Researcher: The target is bovine GADD45 beta, the growth arrest and DNA damage-inducible protein. The binder is a nanobody, numbered sequentially along its chain.

Target sequence: MTLEELVACDNAAQKMQTVSAAVEELLVAAQLQDRLTVGVYESAKLMNVDPDSVVLCLLAIDEEEEDDIALQIHFTLIQSFCCENDIDIVRVSGMQRLAQLLGEPAETQGTTEARDLHCLLVTNPHTDTWKSHGLVEVASYCEESRGNNQWVPYISLQER

Starting nanobody: QVQLVESGGGLVQAGGSLRLSCAASGFTSGAIAMGWYRQAPGKEREFVAAIIRIRGSTYYADSVKGRFTISRDNAKNTVYLQMNSLKPEDTAVYYCAVYGYSESSSGRYRWYWGQGTQVTVSS

Predicted complex (target, then binder):
């Protein structure tokens, strides 16, 4: 392994840590300001009604769920829609961390039903100039990834 | 065991300044987000400003950008809102809001709210 390969591996790990923190900050900020739509069904409805309000789409799935054919079909349709509408889209892992950040129950008990976290939309429903600091970094990551032919880049939200 | 202690509200003339503070305690790993919401009579509670611990990023409602500044003191787990160039439209009860994790939160982040402090801006 060359020195250049070692530096490249370290830079990739640092970039992942940076973009993961940006996603976490972005999701908290969006939720605080009512700019987060949660759920595959809810997201599809918003994309059909007001796609211009959508600034980022997150498709969340862990390895255990990757052979769920119905979910993969939904993901394929959502990805196609995002590409046609120039919506930045990322694939995210770390469903337990995601649930923790968004305030979902650690286990399902009582009458409260957990939200479907497989698709999240960050929205700007007004013509304001809102931008999360994290959104800028995630958008930059998406642009860099497209330059490397990775149109749906991957982000890991693993606990640190 | 979570406690939010607010201070700094009051009566001020338009164009004046106030500084709100909110000291938070009882969080296991500290607050992930701290901020302020406000509610005027007959209106819904609205977002004012927040600071996110993860990266120290700050966020403001469009109506307060350039006039209000949020900051935090991590050692005291305290958030401040410096309100300058106050307008009569800023009259409201201001609520400290904390999104955090405590032993009693059952493994999830939760919202905690202060009692509110009145800010009145006379014309």

Where is the site?

Modeller: It is mostly helical, covering target residues T18 to Q33, R97 to P105 and T129 to G134. It mixes hydrophobic side chains such as V28, L32 and L101 with acidic ones such as E24 and E25. All structures and effects on binding here are computed estimates, untested by experiment.

Researcher: The starting design is our reference, and each candidate is built on and compared with the current reference. What about I32R in CDR1 with Y109M and W111D in CDR3? I32 grazes target V28 and L101, Y109 lies against Q100 and L101, and W111 against L32.

Modeller: This candidate ranks worse. It has no reliable modelled pose, so its contacts are unknown. Charges beside hydrophobic target residues may be costly, but the changes cannot be separated.

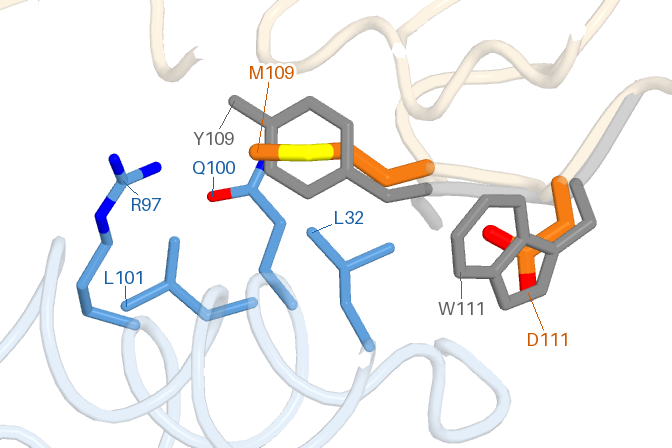
W111D and Y109M overlaid on the reference pose near target L32, R97, Q100 and L101, with old side chains gray, new ones orange and target residues blue. The close-ups each come from a single predicted structure, whose polar contacts are dashed; the description keeps to bonds found in a majority of the models.

Researcher: And W111F alone, at that contact with target L32?

Modeller: It ranks far better and becomes the reference. F111 keeps L32 and reaches target E104, P105 and A106. Binder Y99 also meets L32, although binder R55 loses its salt bridge to target E137. The smaller hydrophobic side chain probably fits more easily here.

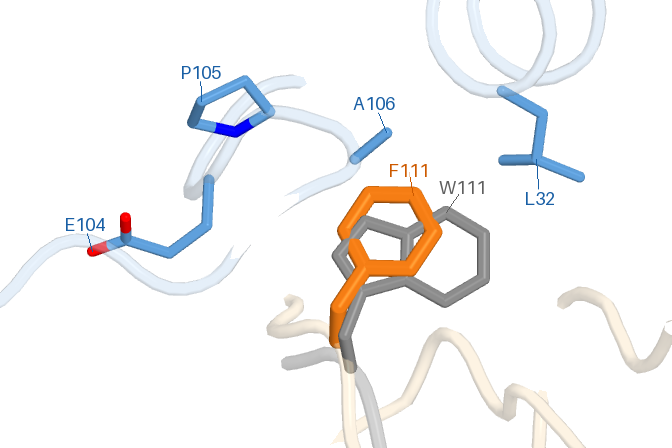
W111F with target L32, E104, P105 and A106.

Researcher: F111L replaces the ring that touches target L32 and E104 to A106. How does it fare?

Modeller: About level, so F111 stays. L111 only brushes L32, and binder Y99 trades L32 for target V28. Those loop contacts therefore seem dispensable, and shedding tryptophan's bulk may matter more than keeping a ring.

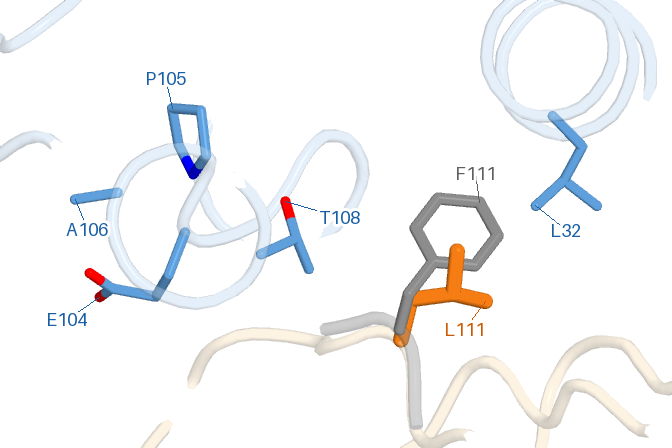
F111L with target L32, E104, P105, A106 and T108.

Researcher: What about Y109W? The tyrosine rests on target Q100 and L101, with a hydrogen bond between its backbone and that of Q100.

Modeller: That ranks far worse, and no dependable pose emerges. The larger indole may not fit where tyrosine does, though no contacts are available to confirm it.

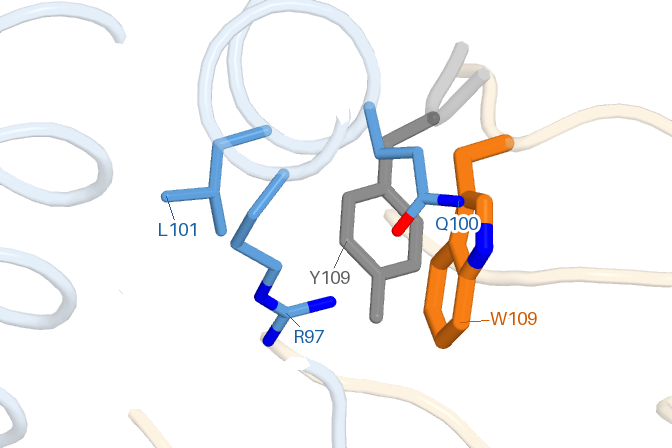
Y109W with target R97, Q100 and L101.

Researcher: How about I32A? That isoleucine only skims target V28, R97 and L101.

Modeller: The candidate ranks better and is the new reference. A32 makes no lasting contact, but binder Y99 now packs against target V28 and Q31, and R55 regains its salt bridge to target E137. Trimming the side chain may let its neighbors settle closer.

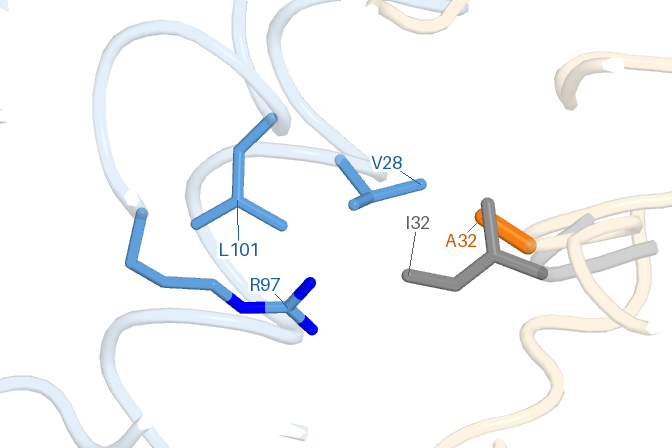
I32A with target V28, R97 and L101.

Researcher: Consider I54K and Y59N in CDR2, with Y109N. I54 covers target E24 and E25. Y59 hydrogen-bonds to E25, S132 and the H133 backbone, and touches A29 and W130. Y109 bonds to R97 and the Q100 and E104 backbones while resting on L101.

Modeller: Together they rank far worse. The pose shifts, K54 and N109 have no stable contacts, and N59 just grazes target Q33. Losing so much packing at once is a likely cause, with no single change to blame.

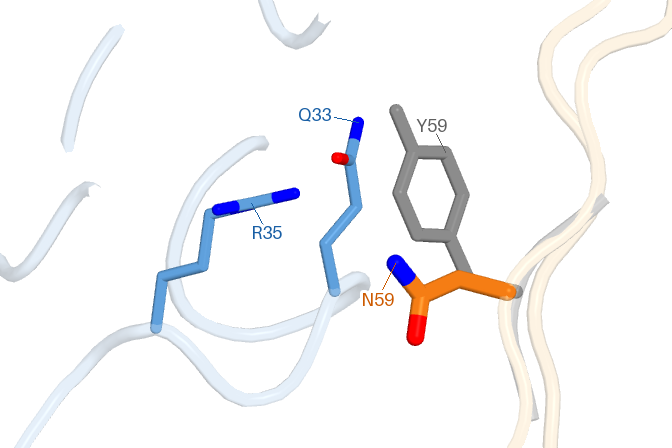
Y59N with target Q33 and R35, the reference binder overlaid on the candidate's pose.

Researcher: What of R53E and R55Y in CDR2, plus G107R in CDR3? R53 has no regular partner. R55 lies along target A21, A22 and E25 and pairs with E137, and G107's backbone bonds to Q100.

Modeller: This set ranks better, and all three changes carry forward. Y55 hydrogen-bonds to the target's A22 backbone and packs against A22, E25 and H133. R107 bonds to the backbone of target R160, while E53 stays unengaged. The new contacts may outweigh the lost salt bridge and hydrogen bonds, but the credit belongs to the set.

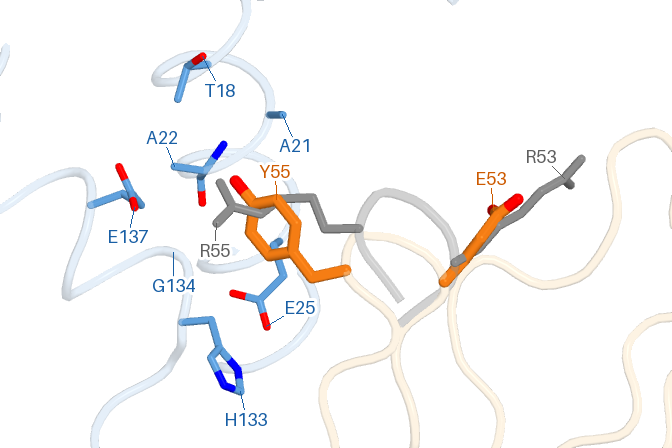
R55Y and R53E with target T18, A21, A22, E25, H133, G134 and E137.

Researcher: Now A32P, with Y99S and R108Y in CDR3? A32 lightly touches target V28. Y99 sits on V28, Q31 and L32, bonding to Q31 and the L101 backbone. R108 lies along G103 to P105.

Modeller: The ranking is far worse. P32 and S99 hold no consistent contact, Y108 merely brushes target Q100, and binder A33 loses target L32. Serine is probably too short to do tyrosine's job, though the other changes could also contribute.

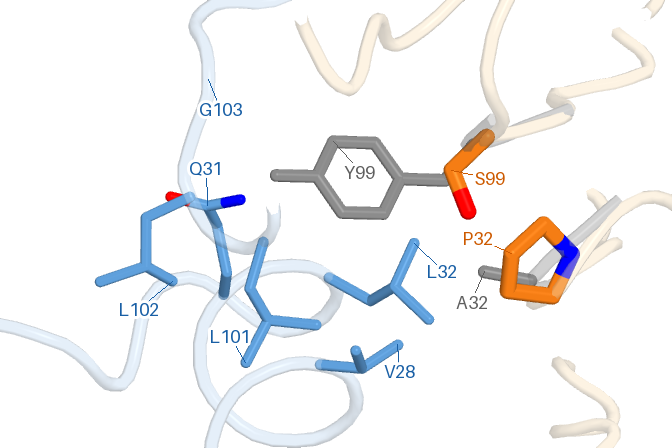
Y99S and A32P with target V28, Q31, L32, L101, L102 and G103.

Researcher: In CDR2, I52 nestles against target E25, V28 and A29. What does I52H do?

Modeller: It ranks far worse. H52 keeps E25 and V28 but loses A29. Binder I54 also comes off target E24 and E25, and binder S57 loses its bond to E25. A flat, polar ring seems to suit this largely hydrophobic spot poorly, unsettling the loop.

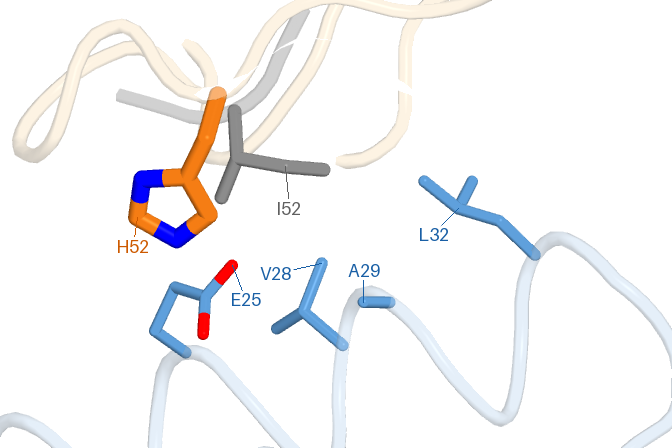
I52H with target E25, V28, A29 and L32.

Researcher: Y59F removes only a hydroxyl. Y59 bonds to target E25 and the H133 backbone, and packs against A29, Q33, W130 and S132.

Modeller: Phenylalanine ranks worse. The ring keeps its packing, but the hydrogen bonds vanish and binder I52 loses touch with target E25. The hydroxyl likely helps anchor CDR2.

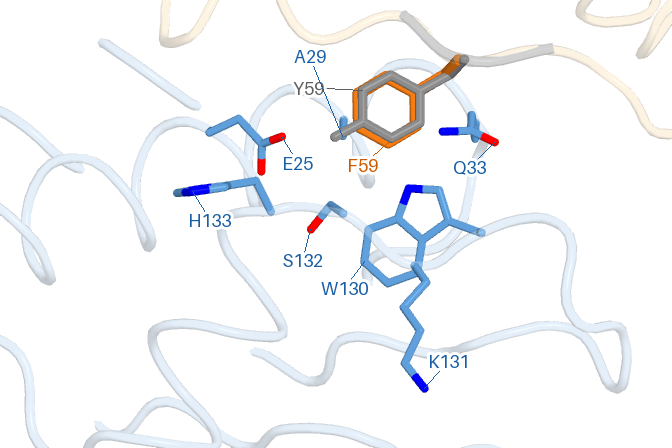
Y59F with target E25, A29, Q33, W130, K131, S132 and H133.

Researcher: And the same swap at Y55, Y55F? That tyrosine bonds to the target's A22 backbone and touches A22, E25 and H133.

Modeller: The ranking hardly moves, and Y55 stays. F55 loses the bond but keeps the packing, and both it and binder I54 gain target A21. Here the ring appears sufficient.

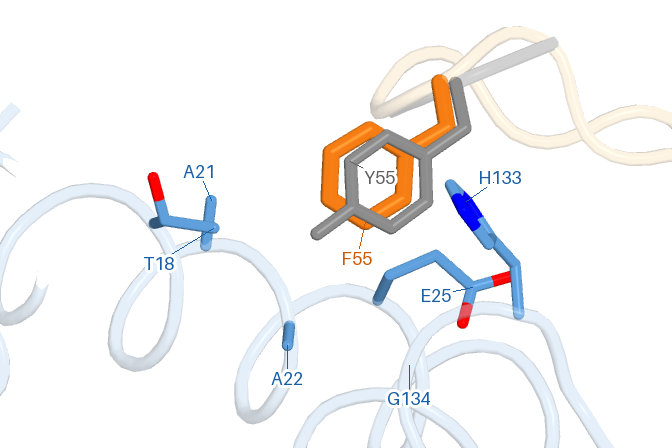
Y55F with target T18, A21, A22, E25, H133 and G134.

Researcher: What happens with S57H in CDR2, plus Y109R and R110E in CDR3? S57 bonds to target E25. Y109 bonds to R97 and the Q100 backbone and rests on Q100 and L101. R110 has no fixed partner.

Modeller: They rank far worse, with no trustworthy pose. Arginine at binder position 109 could be repelled by target R97, but that is conjecture with three changes together.

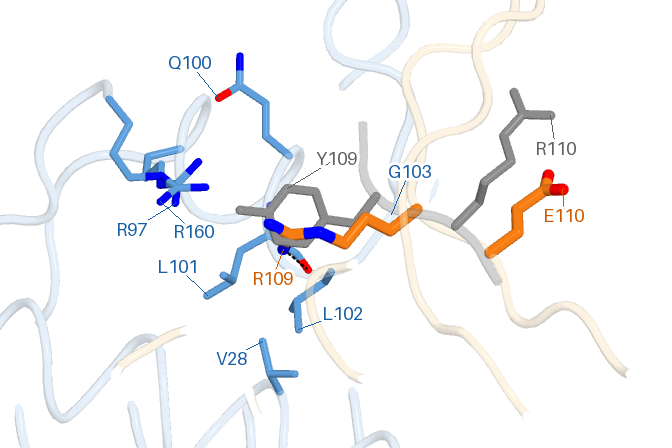
Y109R and R110E with target V28, R97, Q100, L101, L102, G103 and R160.

Researcher: And R110S alone, at that unengaged position?

Modeller: It ranks much the same and is not kept. S110 is equally unengaged, which suggests the arginine contributes little. Elsewhere, binder K65 gains a bond to the target's T129 backbone.

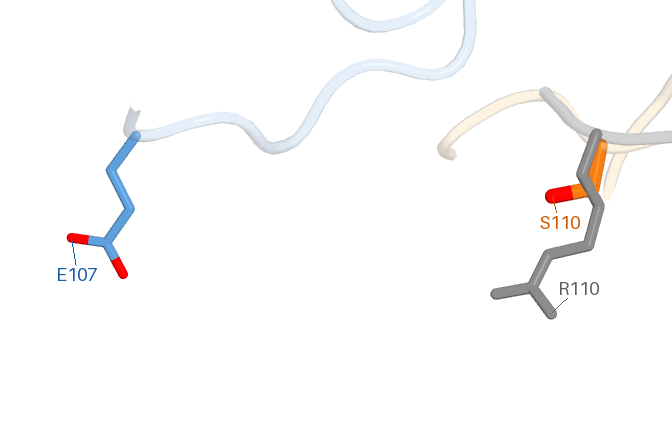
R110S with target E107.

Researcher: S57T adds a methyl to the serine that bonds to target E25. What follows?

Modeller: Essentially a tie, so S57 remains. T57 preserves the bond and adds packing against target H133. Either small hydroxyl side chain seems adequate.

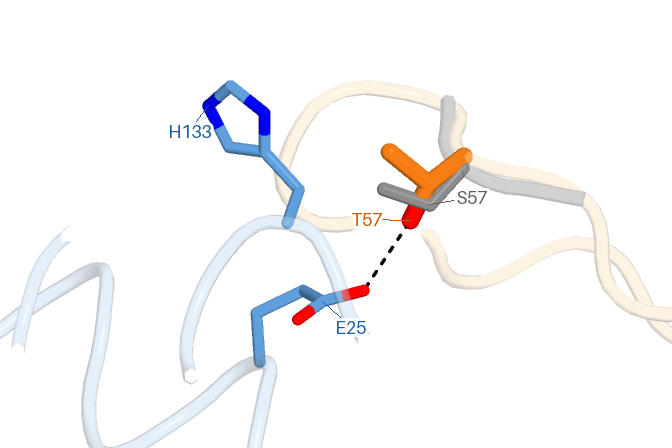
S57T with target E25 and H133.

Researcher: How do I54N, Y109V and R110N fare? I54 covers target E24 and E25, Y109 bonds to R97 and the Q100 backbone while resting on Q100 and L101, and R110 is unengaged.

Modeller: This candidate ranks far worse. N54 bonds to the target's A21 backbone and keeps E25 but loses E24. V109 retains its Q100 and L101 contacts without the bond to R97. Binder F47 and Y99 both lose target L32. New hydrogen bonds, including ones from binder Y55 and Y101, apparently cannot offset the lost packing, and no change is isolated.

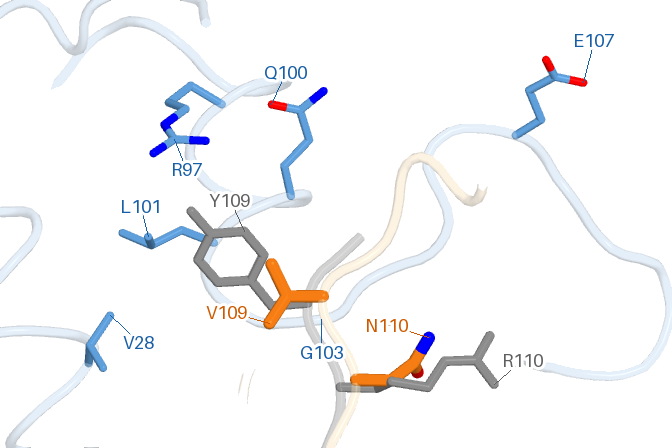
Y109V and R110N with target V28, R97, Q100, L101, G103 and E107.

Researcher: Which design is best overall?

Modeller: The one carrying I32A, R53E, R55Y, G107R and W111F. It ranks far better than the start, and its interface is predicted with confidence.

Final sequence: QVQLVESGGGLVQAGGSLRLSCAASGFTSGAAAMGWYRQAPGKEREFVAAIIEIYGSTYYADSVKGRFTISRDNAKNTVYLQMNSLKPEDTAVYYCAVYGYSESSSRRYRFYWGQGTQVTVSS

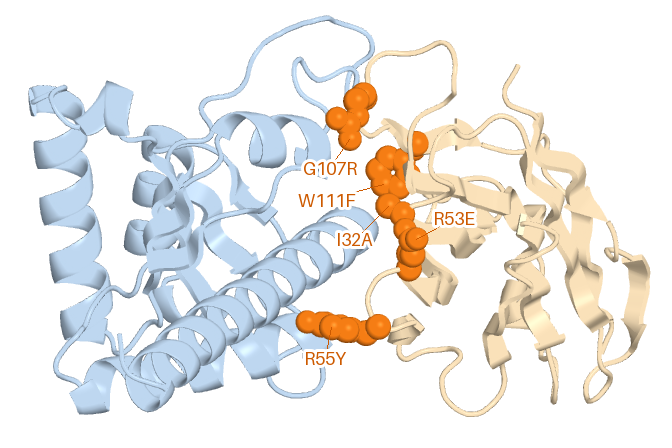
The whole final complex, with the target pale blue, the binder pale orange and side chains that differ from the start as orange spheres.

Researcher: So what does this target want from a binder?

Modeller: The predictions favor hydrophobic cover for target V28, A29 and L32, supplied by binder A33, F47, I52, Y99 and F111, with framework Y37 bonding to the L32 backbone. Position 111 suits phenylalanine or leucine, and position 32 does better with alanine than isoleucine.

Around target E25, they favor Y59 with its hydroxyl, serine or threonine at 57, and tyrosine or phenylalanine at 55. Binder Y109 suits target R97, Q100 and L101, and every candidate replacing it ranks lower. Keeping I54 and Y99 looks prudent, though their changes come only in combinations, while position 110 tolerates serine.

They argue against tryptophan at 109 or 111, histidine at 52, and trading several packing side chains for polar ones at once.